Designing an antibody against a bacterial glutamine amidotransferase

The target, a bacterial glutamine amidotransferase: MKTLIIDNYDSFTNNIAQYVYRVTNVSPVVVTNDYPFHKINLSEFNNIILSPGPGTPEKDEDFGICKRIIKEVNMPILGICLGHQGINHCFGGEVGKAPKPVHGYKELIVNSGDNLFKGLPNSFFAVRYHSLICTKLAPSLEATAYTQDGLIMAIAHKELPIYGVQFHPESIDSEFGVELIKNFIDISAEKSYRRPLHVRDFA

The starting antibody Fv, with VH and VL each numbered sequentially: VH: QVQLQESGPGLVKPSETLSLTCTVSGFNFKVYFWHWVRQAPGKGLEWLGVIANDGVSEYNTPFTSRLTISVDTSKNQFSLKLSSVTAADTAVYYCARIYDMSFDHWGQGTLVTVSS VL: EIVLTQSPDFQSVTPKEKVTITCRASQSIDDQLHWYQQKPDQSPKLLIKHASTLESGIPSRFSGSGSGTDFTLTINSLEAEDAATYYCQQSYSDPKTFGQGTKLEIK

A model of the two together, with the target as the first chain:
């Protein structure tokens, strides 16, 4: 399995890359969100991870090619923090100010036990580092994890293999980060045989 | 249709154990924390505690020695046991969910009277 | 633990008039204050979250304001169905705590 990582200029993108390598034994390709979309050979990849980053998914300068990837690319996608928010935004949901900004705090989350969370405990500690949150989910998305105060911490598309997490699985202080990445990679292996044969023309 | 519904005995003798169950429908039971809140007659609301699907729980400090909250995921149920009750424990007991920092769904409540 | 003190405890009110209820927190809770309405023999009903955000399906005559320690619930044109007890509640820190309540009755 070969992963493309879109770096939204985040300090921790290399941790994501390291976890992908540990799971797949294949180094991911990392490009920044201002890399020309037409130069990406999407046919060489099985899945895409959208990194955390500063700013808001509503501003093209903050989110770059991630917007086009979410809307146009037909393969498994995992969005982390900013990437998670961008998935909701691109499907027509709302992103807004978190009730409390969080700067590197561990918090207990509960999860669905499905998909990304398969085989993980129903609750575990994860690092939060964000000032924005999904305030209204698009109808095509469902929430798959929450904090004790009912804040959305994970989403899944109801039909497509597109997932988001608001917390930082790539942080060493988050529990089960490598296992969550492994679950996404396993989903990518299964879902690649169910994709439509038509792929958008990529220059 | 989303519902939380309390059930259990409405009368408990002093020094005995109060036991209630909340049945949840219309929500994915696994992804939320589940709360108990009570209200003594003519009084305000008092948070008792919270539980996750895997049994991880937190209790309000005055109740830590007497309160047990438990969960049965196979039935979409969570339960409250309060030991060594007195007349001060007479109240309407509610199960509830927190969403977006506030209690957005409540059960109908059940009155439990502690009396000889 | 954060104590919430409501004022007044009780108010007899005339229909169509403006009603103001206050809630004071024992420490700053930012905007993490929520308002509930409770009618006799009913469970509480969420009206306003995060000090000022109106919950879906709640009439626009209800509004909330404040941050830090001082918060206000306003009913701009009282209707007979608004006779109820009103509670504030904070979610800034555990334990979750409620104000003592404000009972509104119609004259």
């Amino acid at each position: 399995m070969k992963t493309l990582i879109i770096d939204n200029y985040d300090s921790f993108t290399n941790n994501i890359a390291q976890y992908v390598y540990r799971v797949t034994n294949v180094s991911p390709v990392v490009v920044t969100n201002d890399y020309p979309f037409h130069k990406i050979n999407l046919s060489e990849f099985n899945n895409i991870i959208l990194s955390p980053g500063p700013g808001t998914p509503e501003k093209d300068e903050d989110f770059g090619i991630c917007k086009r990837i979410i809307k146009e690319v037909n393969m498994p996608i995992l969005g982390i923090c900013l990437g998670h928010q961008g998935i909701n935004h691109c499907f027509g949901g709302e992103v807004g100010k978190a009730p409390k900004p969080v700067h590197g705090y561990k918090e207990l989350i509960v999860n669905s036990g499905d998909n990304l969370f398969k085989g993980l405990p129903n609750s575990f500690f994860a690092v939060r580092y964000h000032s924005l949150i999904c305030t209204k989910l698009a109808p095509s998305l469902e929430a798959t994890a929450y904090t004790q105060d009912g804040l959305i911490m994970a989403i899944a598309h109801k039909e497509l293999p597109i997932y988001g997490v608001q917390f930082h699985p790539e942080s060493i202080d988050s529990e089960f980060g490598v296992e969550l990445i492994k679950n996404f990679i396993d989903i990518s292996a299964e879902k690649s045989y169910r994709r439509p044969l038509h792929v958008r023309d990529f220059a | 249709q989303v519902q939380l519904q309390e059930s259990g005995p409405g009368l408990v003798k002093p020094s005995e154990t109060l036991s209630l169950t909340c049945t949840v429908s219309g929500f994915n039971f696994k992804v939320y924390f589940w709360h108990w809140v009570r209200q003594a007659p003519g009084k305000g609301l008092e948070w008792l505690g919270v539980i996750a699907n895997d049994g991880v729980s937190e209790y309000n400090t005055p109740f830590t020695s007497r309160l047990t909250i438990s969960v049965d995921t196979s039935k979409n149920q969570f339960s409250l046991k309060l030991s060594s009750v007195t007349a001060a424990d007479t109240a309407v007991y509610y199960c509830a969910r927190i969403y977006d920092m506030s209690f957005d769904h409540w059960g109908q409540g059940t009155l439990v009277t502690v009396s000889s | 633990e954060i104590v919430l003190t409501q004022s007044p405890d009780f108010q007899s009110v005339t229909p169509k008039e403006k009603v103001t209820i206050t809630c004071r927190a024992s420490q700053s809770i930012d905007d993490q204050l929520h308002w509930y309405q409770q009618k006799p023999d009913q469970s509480p009903k969420l009206l306003i979250k995060h000090a000022s955000t109106l919950e879906s399906g709640i009439p626009s005559r209800f509004s909330g304001s404040g941050s830090g320690t001082d918060f206000t619930l306003t009913i701009n044109s009282l209707e007979a169905e608004d006779a109820a007890t009103y509670y504030c509640q904070q979610s800034y820190s555990d334990p979750k705590t409620f104000g003592q309540g404000t009972k509104l009755e119609i004259k």

All structures and outcomes below were predicted by computer models, and none was measured in an experiment.

Variant 1. VH p.Tyr32Asn was paired with VL p.Tyr92Asn. The VH tyrosine had leaned on the target's Tyr146 and hydrogen-bonded to it, while the VL tyrosine had rested against target Lys100, adding a backbone hydrogen bond. When the variant was compared with the starting design, its predicted binding was judged better. Both asparagines only grazed the target, but VH Tyr99 gained a contact with target Ile152. Removing bulky rings may have let the loops settle differently, though neither mutation could be credited alone. Both were carried forward.

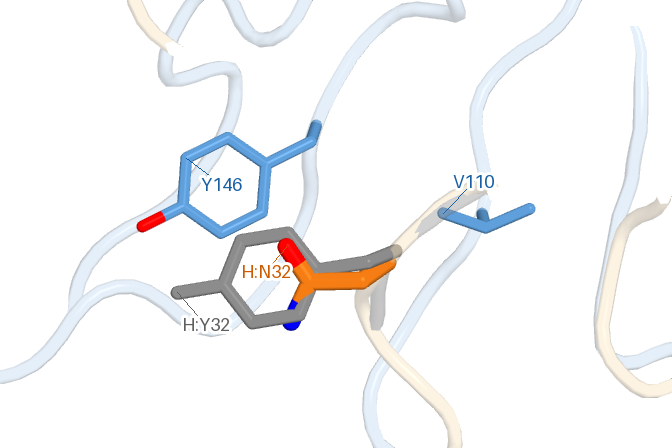
VH p.Tyr32Asn beside target Val110 and Tyr146, with the old side chain in gray, the new one in orange and target residues in blue. Throughout, dashed lines are the polar contacts of just the one model drawn; the text goes by what most predictions agree on, which may be fewer bonds.

Variant 2. VH p.Met101Arg came with VL p.Lys96Val. The methionine, in CDR-H3, had nestled against target Pro99, Asp149 and Leu151 and bonded backbone to backbone with Asp149. The lysine had formed a salt bridge with that same aspartate. Predicted binding fell far behind that of the best design so far, and the pair was dropped. No reliable bound structure emerged. Placing a charge at a largely nonpolar site while removing a salt bridge could plausibly have done the damage.

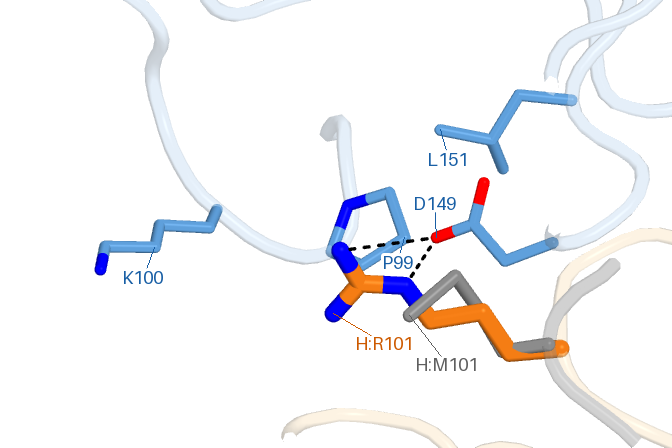
VH p.Met101Arg with target Pro99, Lys100, Asp149 and Leu151.

Variant 3. VH p.Val31Ile enlarged a CDR-H1 residue that had touched target Asn111, Ser112, Thr144 and Tyr146. With this mutation, affinity was expected to stay about the same. Isoleucine kept those contacts except Thr144, suggesting that its extra carbon found nothing useful to fill. Valine stayed.

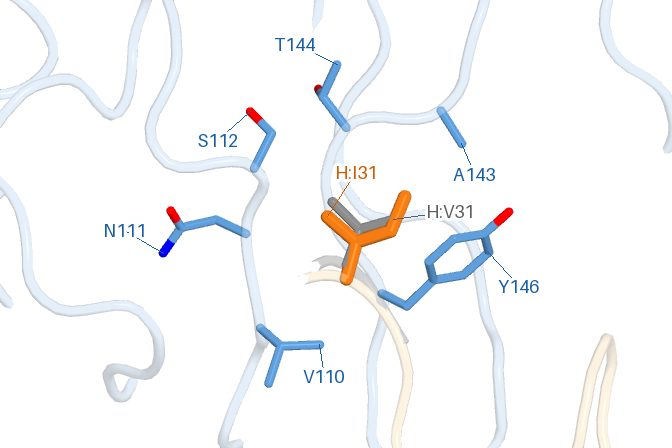
VH p.Val31Ile among target residues including Asn111, Ser112, Thr144 and Tyr146.

Variant 4. VH p.Asn32Asp changed the asparagine that had lightly brushed target Val110 and Tyr146. Against the best design so far, modelled binding was judged far worse, and the antibody could not be placed on the target with confidence. Aspartate is nearly the same shape as asparagine, so charge was the likely problem: a carboxylate is costly to shield from water beside nonpolar groups. Asparagine was retained.

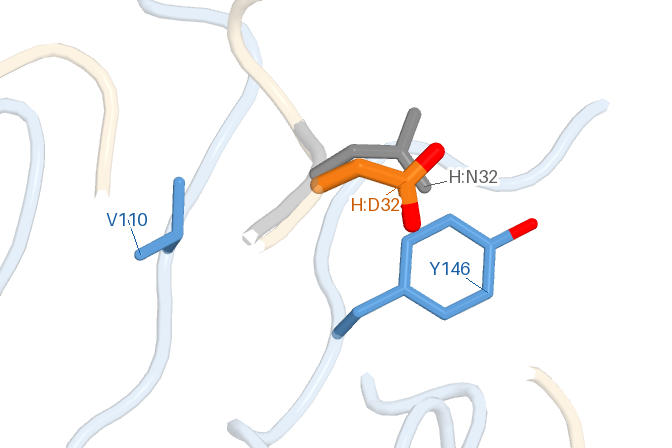
VH p.Asn32Asp beside target Val110 and Tyr146.

Variant 5. VH p.Val50Tyr and VL p.Gln32Phe introduced two aromatic rings. The valine had contacted target Gln148, and the glutamine had lain against target Pro99, hydrogen-bonding to its backbone. Computed binding trailed that of the best design so far, so neither was kept. The tyrosine still met Gln148, and the phenylalanine touched target Pro99 and Lys100 without the hydrogen bond. Elsewhere, VH Phe33, Glu58 and Met101 lost interactions with target Leu108, Gln148 and Asp149, respectively. One or both rings may have crowded the surrounding interface.

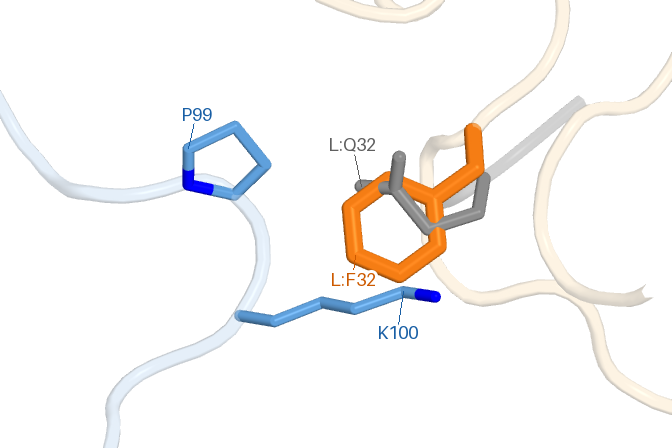
VL p.Gln32Phe with target Pro99 and Lys100.

Variant 6. VL p.Asn92Asp put an acid where the asparagine had only just reached target Lys100. Affinity was predicted to hold roughly steady. The aspartate made a backbone hydrogen bond to the lysine but no salt bridge, which may explain why the opposite charge brought no clear benefit. The mutation was not adopted.

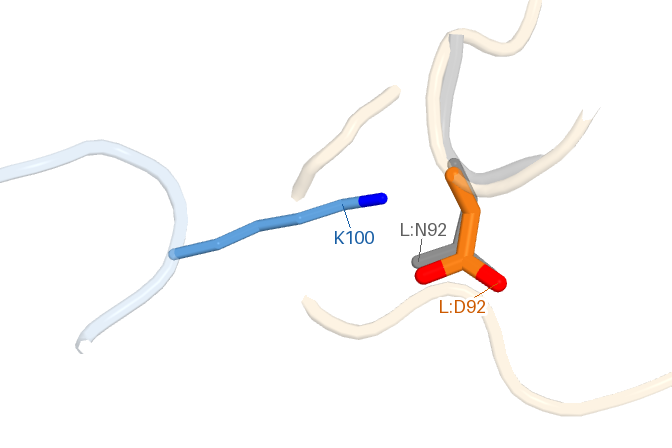
VL p.Asn92Asp next to target Lys100.

Variant 7. VH p.Val56Met was combined with VH p.Met101Trp. The valine had skimmed target Leu108 and Ser123, while the methionine had sat against target Pro99, Asp149 and Leu151. Set beside the best design so far, the variant was judged far worse in predicted binding and was discarded. The model found no convincing complex. A rigid indole may not have fitted where flexible methionine had, although the mutation at VH 56 could also have contributed.

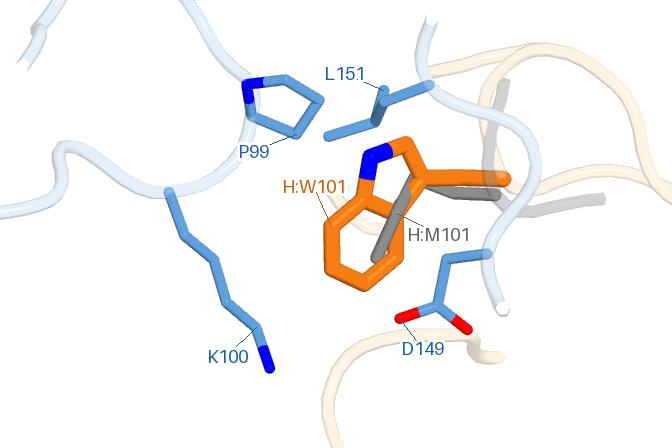
VH p.Met101Trp with target Pro99, Lys100, Asp149 and Leu151.

Variant 8. VH p.Asn32Asp was joined by VL p.Asp31Asn. Both original residues had made only glancing contacts, the first with target Val110 and Tyr146 and the second with target Pro99. Modelled binding lagged far behind that of the best design so far, and no dependable bound arrangement was found. The VH mutation had done as much alone, so it was the probable cause, and removing a negative charge from VL did not compensate. Neither mutation went forward.

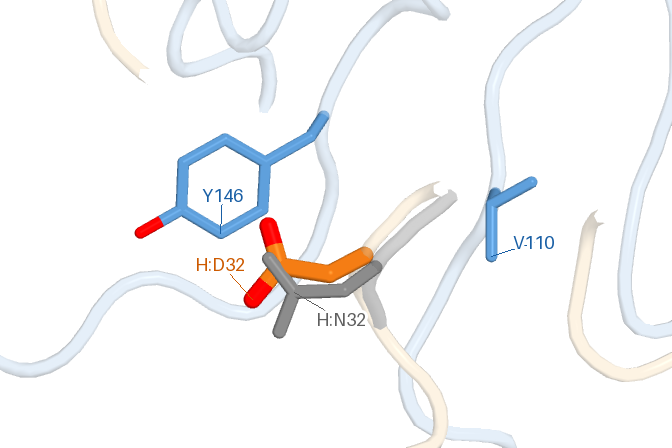
VH p.Asn32Asp near target Val110 and Tyr146.

Variant 9. VH p.Asn32Asp was paired with VL p.Asp94Pro. The VH asparagine had grazed target Val110 and Tyr146. The VL aspartate had hydrogen-bonded to target Gln148 while sitting near the like charge of target Asp149. With both mutations, affinity was expected to drop sharply, and they were set aside. VH Asp32 pressed against Tyr146, and VH Lys30 gained a hydrogen bond to the backbone of target Ser112, but the proline made no lasting contact. Any relief from repulsion was probably outweighed by the acid at VH 32, and perhaps by the lost bond to Gln148.

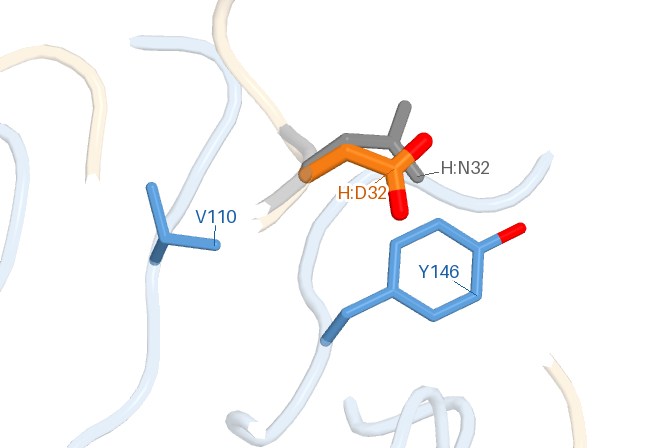
VH p.Asn32Asp shown with target Val110 and Tyr146.

Variant 10. VH p.Met101Gln came with VL p.Asn92His. The methionine had fitted against target Pro99, Asp149 and Leu151, and the asparagine had brushed target Lys100. In the comparison with the best design so far, computed binding was judged worse. Histidine likewise only brushed Lys100. Glutamine preserved the backbone bond and the contacts with Pro99 and Asp149, but lost Leu151. A polar amide probably suited that leucine less well than methionine had, though the pairing left the cause uncertain. Both mutations were dropped.

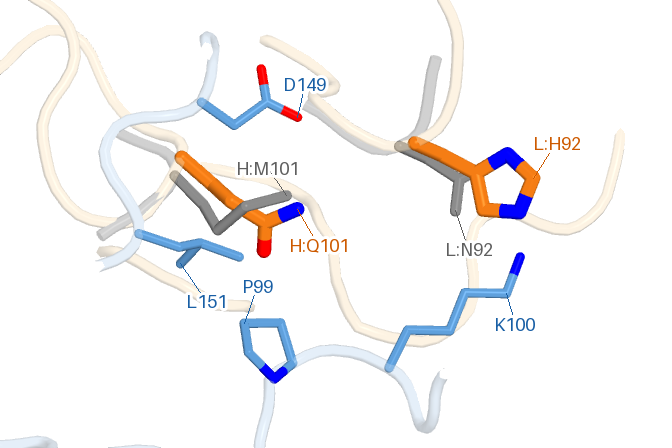
VH p.Met101Gln and VL p.Asn92His with target Pro99, Lys100, Asp149 and Leu151.

Variant 11. VH p.Phe33Trp enlarged a CDR-H1 ring that had lain across target Leu108, Val110, Thr147 and Gln148. Predicted binding surpassed that of the best design so far. Tryptophan kept all those contacts and added hydrogen bonding to the target backbone at Tyr146 and Thr147. Its indole offers both a broad nonpolar face and an NH donor, which likely suited this patch of greasy side chains bordered by accessible backbone. The mutation was carried forward.

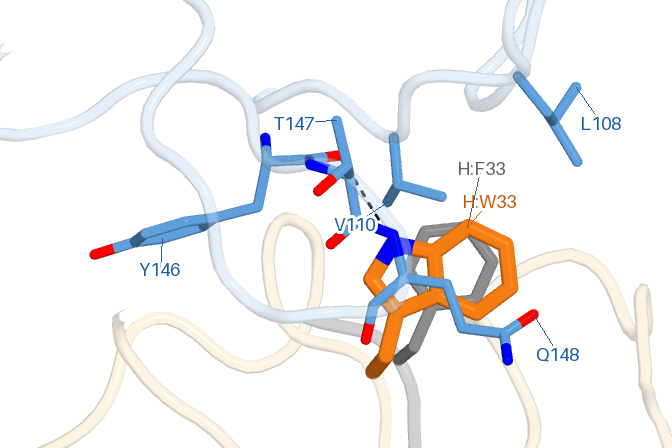
VH p.Phe33Trp with target Leu108, Val110, Tyr146, Thr147 and Gln148.

Variant 12. VH p.Asp100Leu and VL p.Asp94Arg replaced two acids. The VH aspartate had bonded backbone to backbone with target Gly150, and the VL aspartate had hydrogen-bonded to target Gln148, close to target Asp149. With this pair, affinity was predicted to increase. Leucine kept the backbone bond and reached target Thr135, while arginine kept a bond to Gln148 and formed a salt bridge with Asp149. VH Trp33 also settled against target Tyr146. Turning repulsion into attraction and adding nonpolar contact may both have helped, but their shares could not be separated. Both mutations were kept.

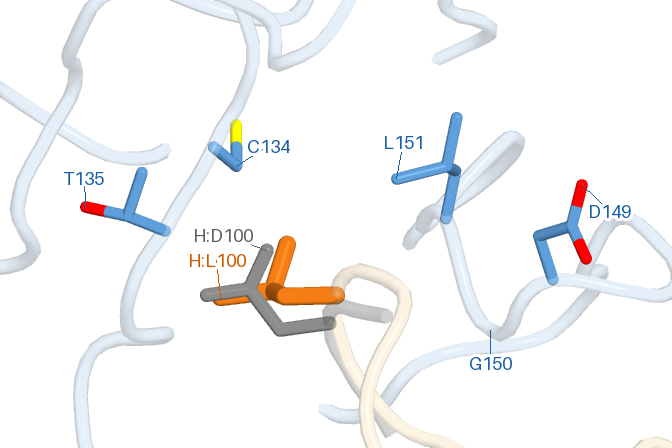
VH p.Asp100Leu with target Cys134, Thr135, Asp149, Gly150 and Leu151.

Variant 13. VH p.Asn53Ser was combined with VL p.Asp31Asn. The VH asparagine had hydrogen-bonded to target Asn122, and the VL aspartate had skimmed target Pro99. Weighed against the best design so far, modelled binding was judged about equivalent. Serine lost the hydrogen bond and made only faint contact with target Val110, while VL Asn31 still skimmed Pro99. The lost bond may have been worth little, as is common when water can take its place. Neither mutation was adopted.

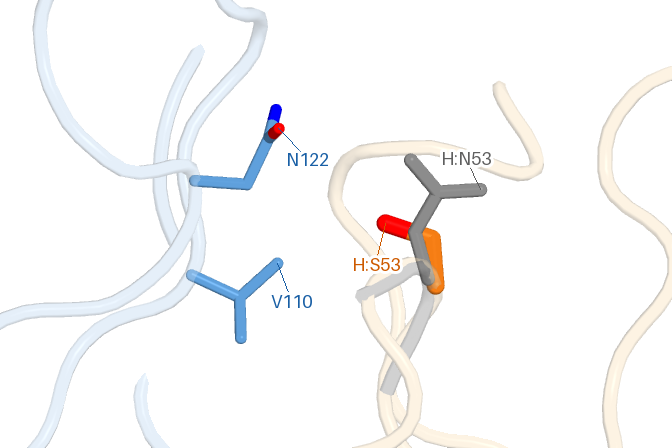
VH p.Asn53Ser with target Val110 and Asn122.

Variant 14. VH p.Arg97Tyr and VH p.Ile98Thr changed neighbors at the start of CDR-H3. The arginine had just reached target Tyr146, and the isoleucine had rested on target Asp149. Predicted binding fell far short of that of the best design so far, and the pair was rejected. Tyrosine made no stable target contact, while threonine still touched Asp149 and hydrogen-bonded to the backbone of target Gln148. VH Met101 also gained contact with target Lys100, and VL Arg94 a salt bridge with target Glu107. These contacts did not explain the large loss, which might instead have reflected poorer support for the loop.

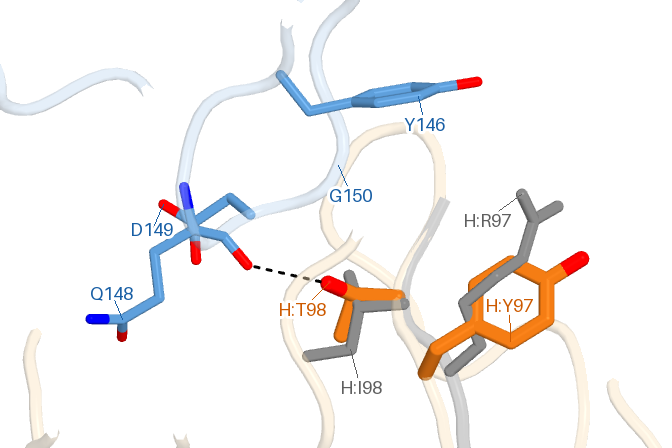
VH p.Ile98Thr and VH p.Arg97Tyr with target Tyr146, Gln148, Asp149 and Gly150.

The best design overall was variant 12, with a confidently modelled interface and far better predicted binding than the starting design. It carried p.Tyr32Asn, p.Phe33Trp and p.Asp100Leu in VH, and p.Tyr92Asn and p.Asp94Arg in VL.

Its sequence: VH: QVQLQESGPGLVKPSETLSLTCTVSGFNFKVNWWHWVRQAPGKGLEWLGVIANDGVSEYNTPFTSRLTISVDTSKNQFSLKLSSVTAADTAVYYCARIYLMSFDHWGQGTLVTVSS VL: EIVLTQSPDFQSVTPKEKVTITCRASQSIDDQLHWYQQKPDQSPKLLIKHASTLESGIPSRFSGSGSGTDFTLTINSLEAEDAATYYCQQSNSRPKTFGQGTKLEIK

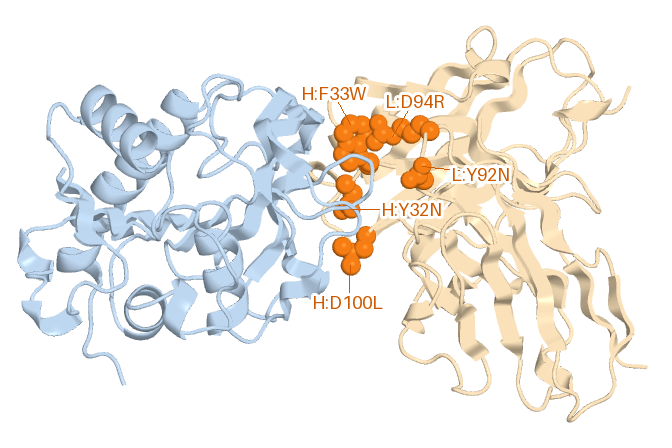
The whole final complex, with the target in pale blue, the binder in pale orange and side chains that differ from the start as orange spheres.

Taken together, the predictions favored a binder built around the target's stretch from Tyr146 to Ile152. Tryptophan at VH 33, combining nonpolar contact with hydrogen bonding to the target backbone, was the only gain traced to a single mutation. In CDR-H3, the favored design used hydrophobic or aromatic side chains at VH Ile98, Tyr99, Leu100 and Met101, with the last two bonding through their backbones to target Gly150 and Asp149. It met Asp149 with positive charges at VL Arg94 and Lys96. It also had small, neutral asparagines at VH 32 and VL 92, and kept hydrogen bonds from VH Asp54 to target Asn122 and Ser123, VH Glu58 to target Gln148, and VL Gln32 to target Pro99.

The clearest thing to avoid, according to the predictions, was aspartate at VH 32. On the less certain evidence of paired mutations, they also disfavored charged, polar or bulky replacements for VH Met101, loss of VL Lys96, aromatic rings at VH 50 and VL 32, and changing VH Arg97 and Ile98 together.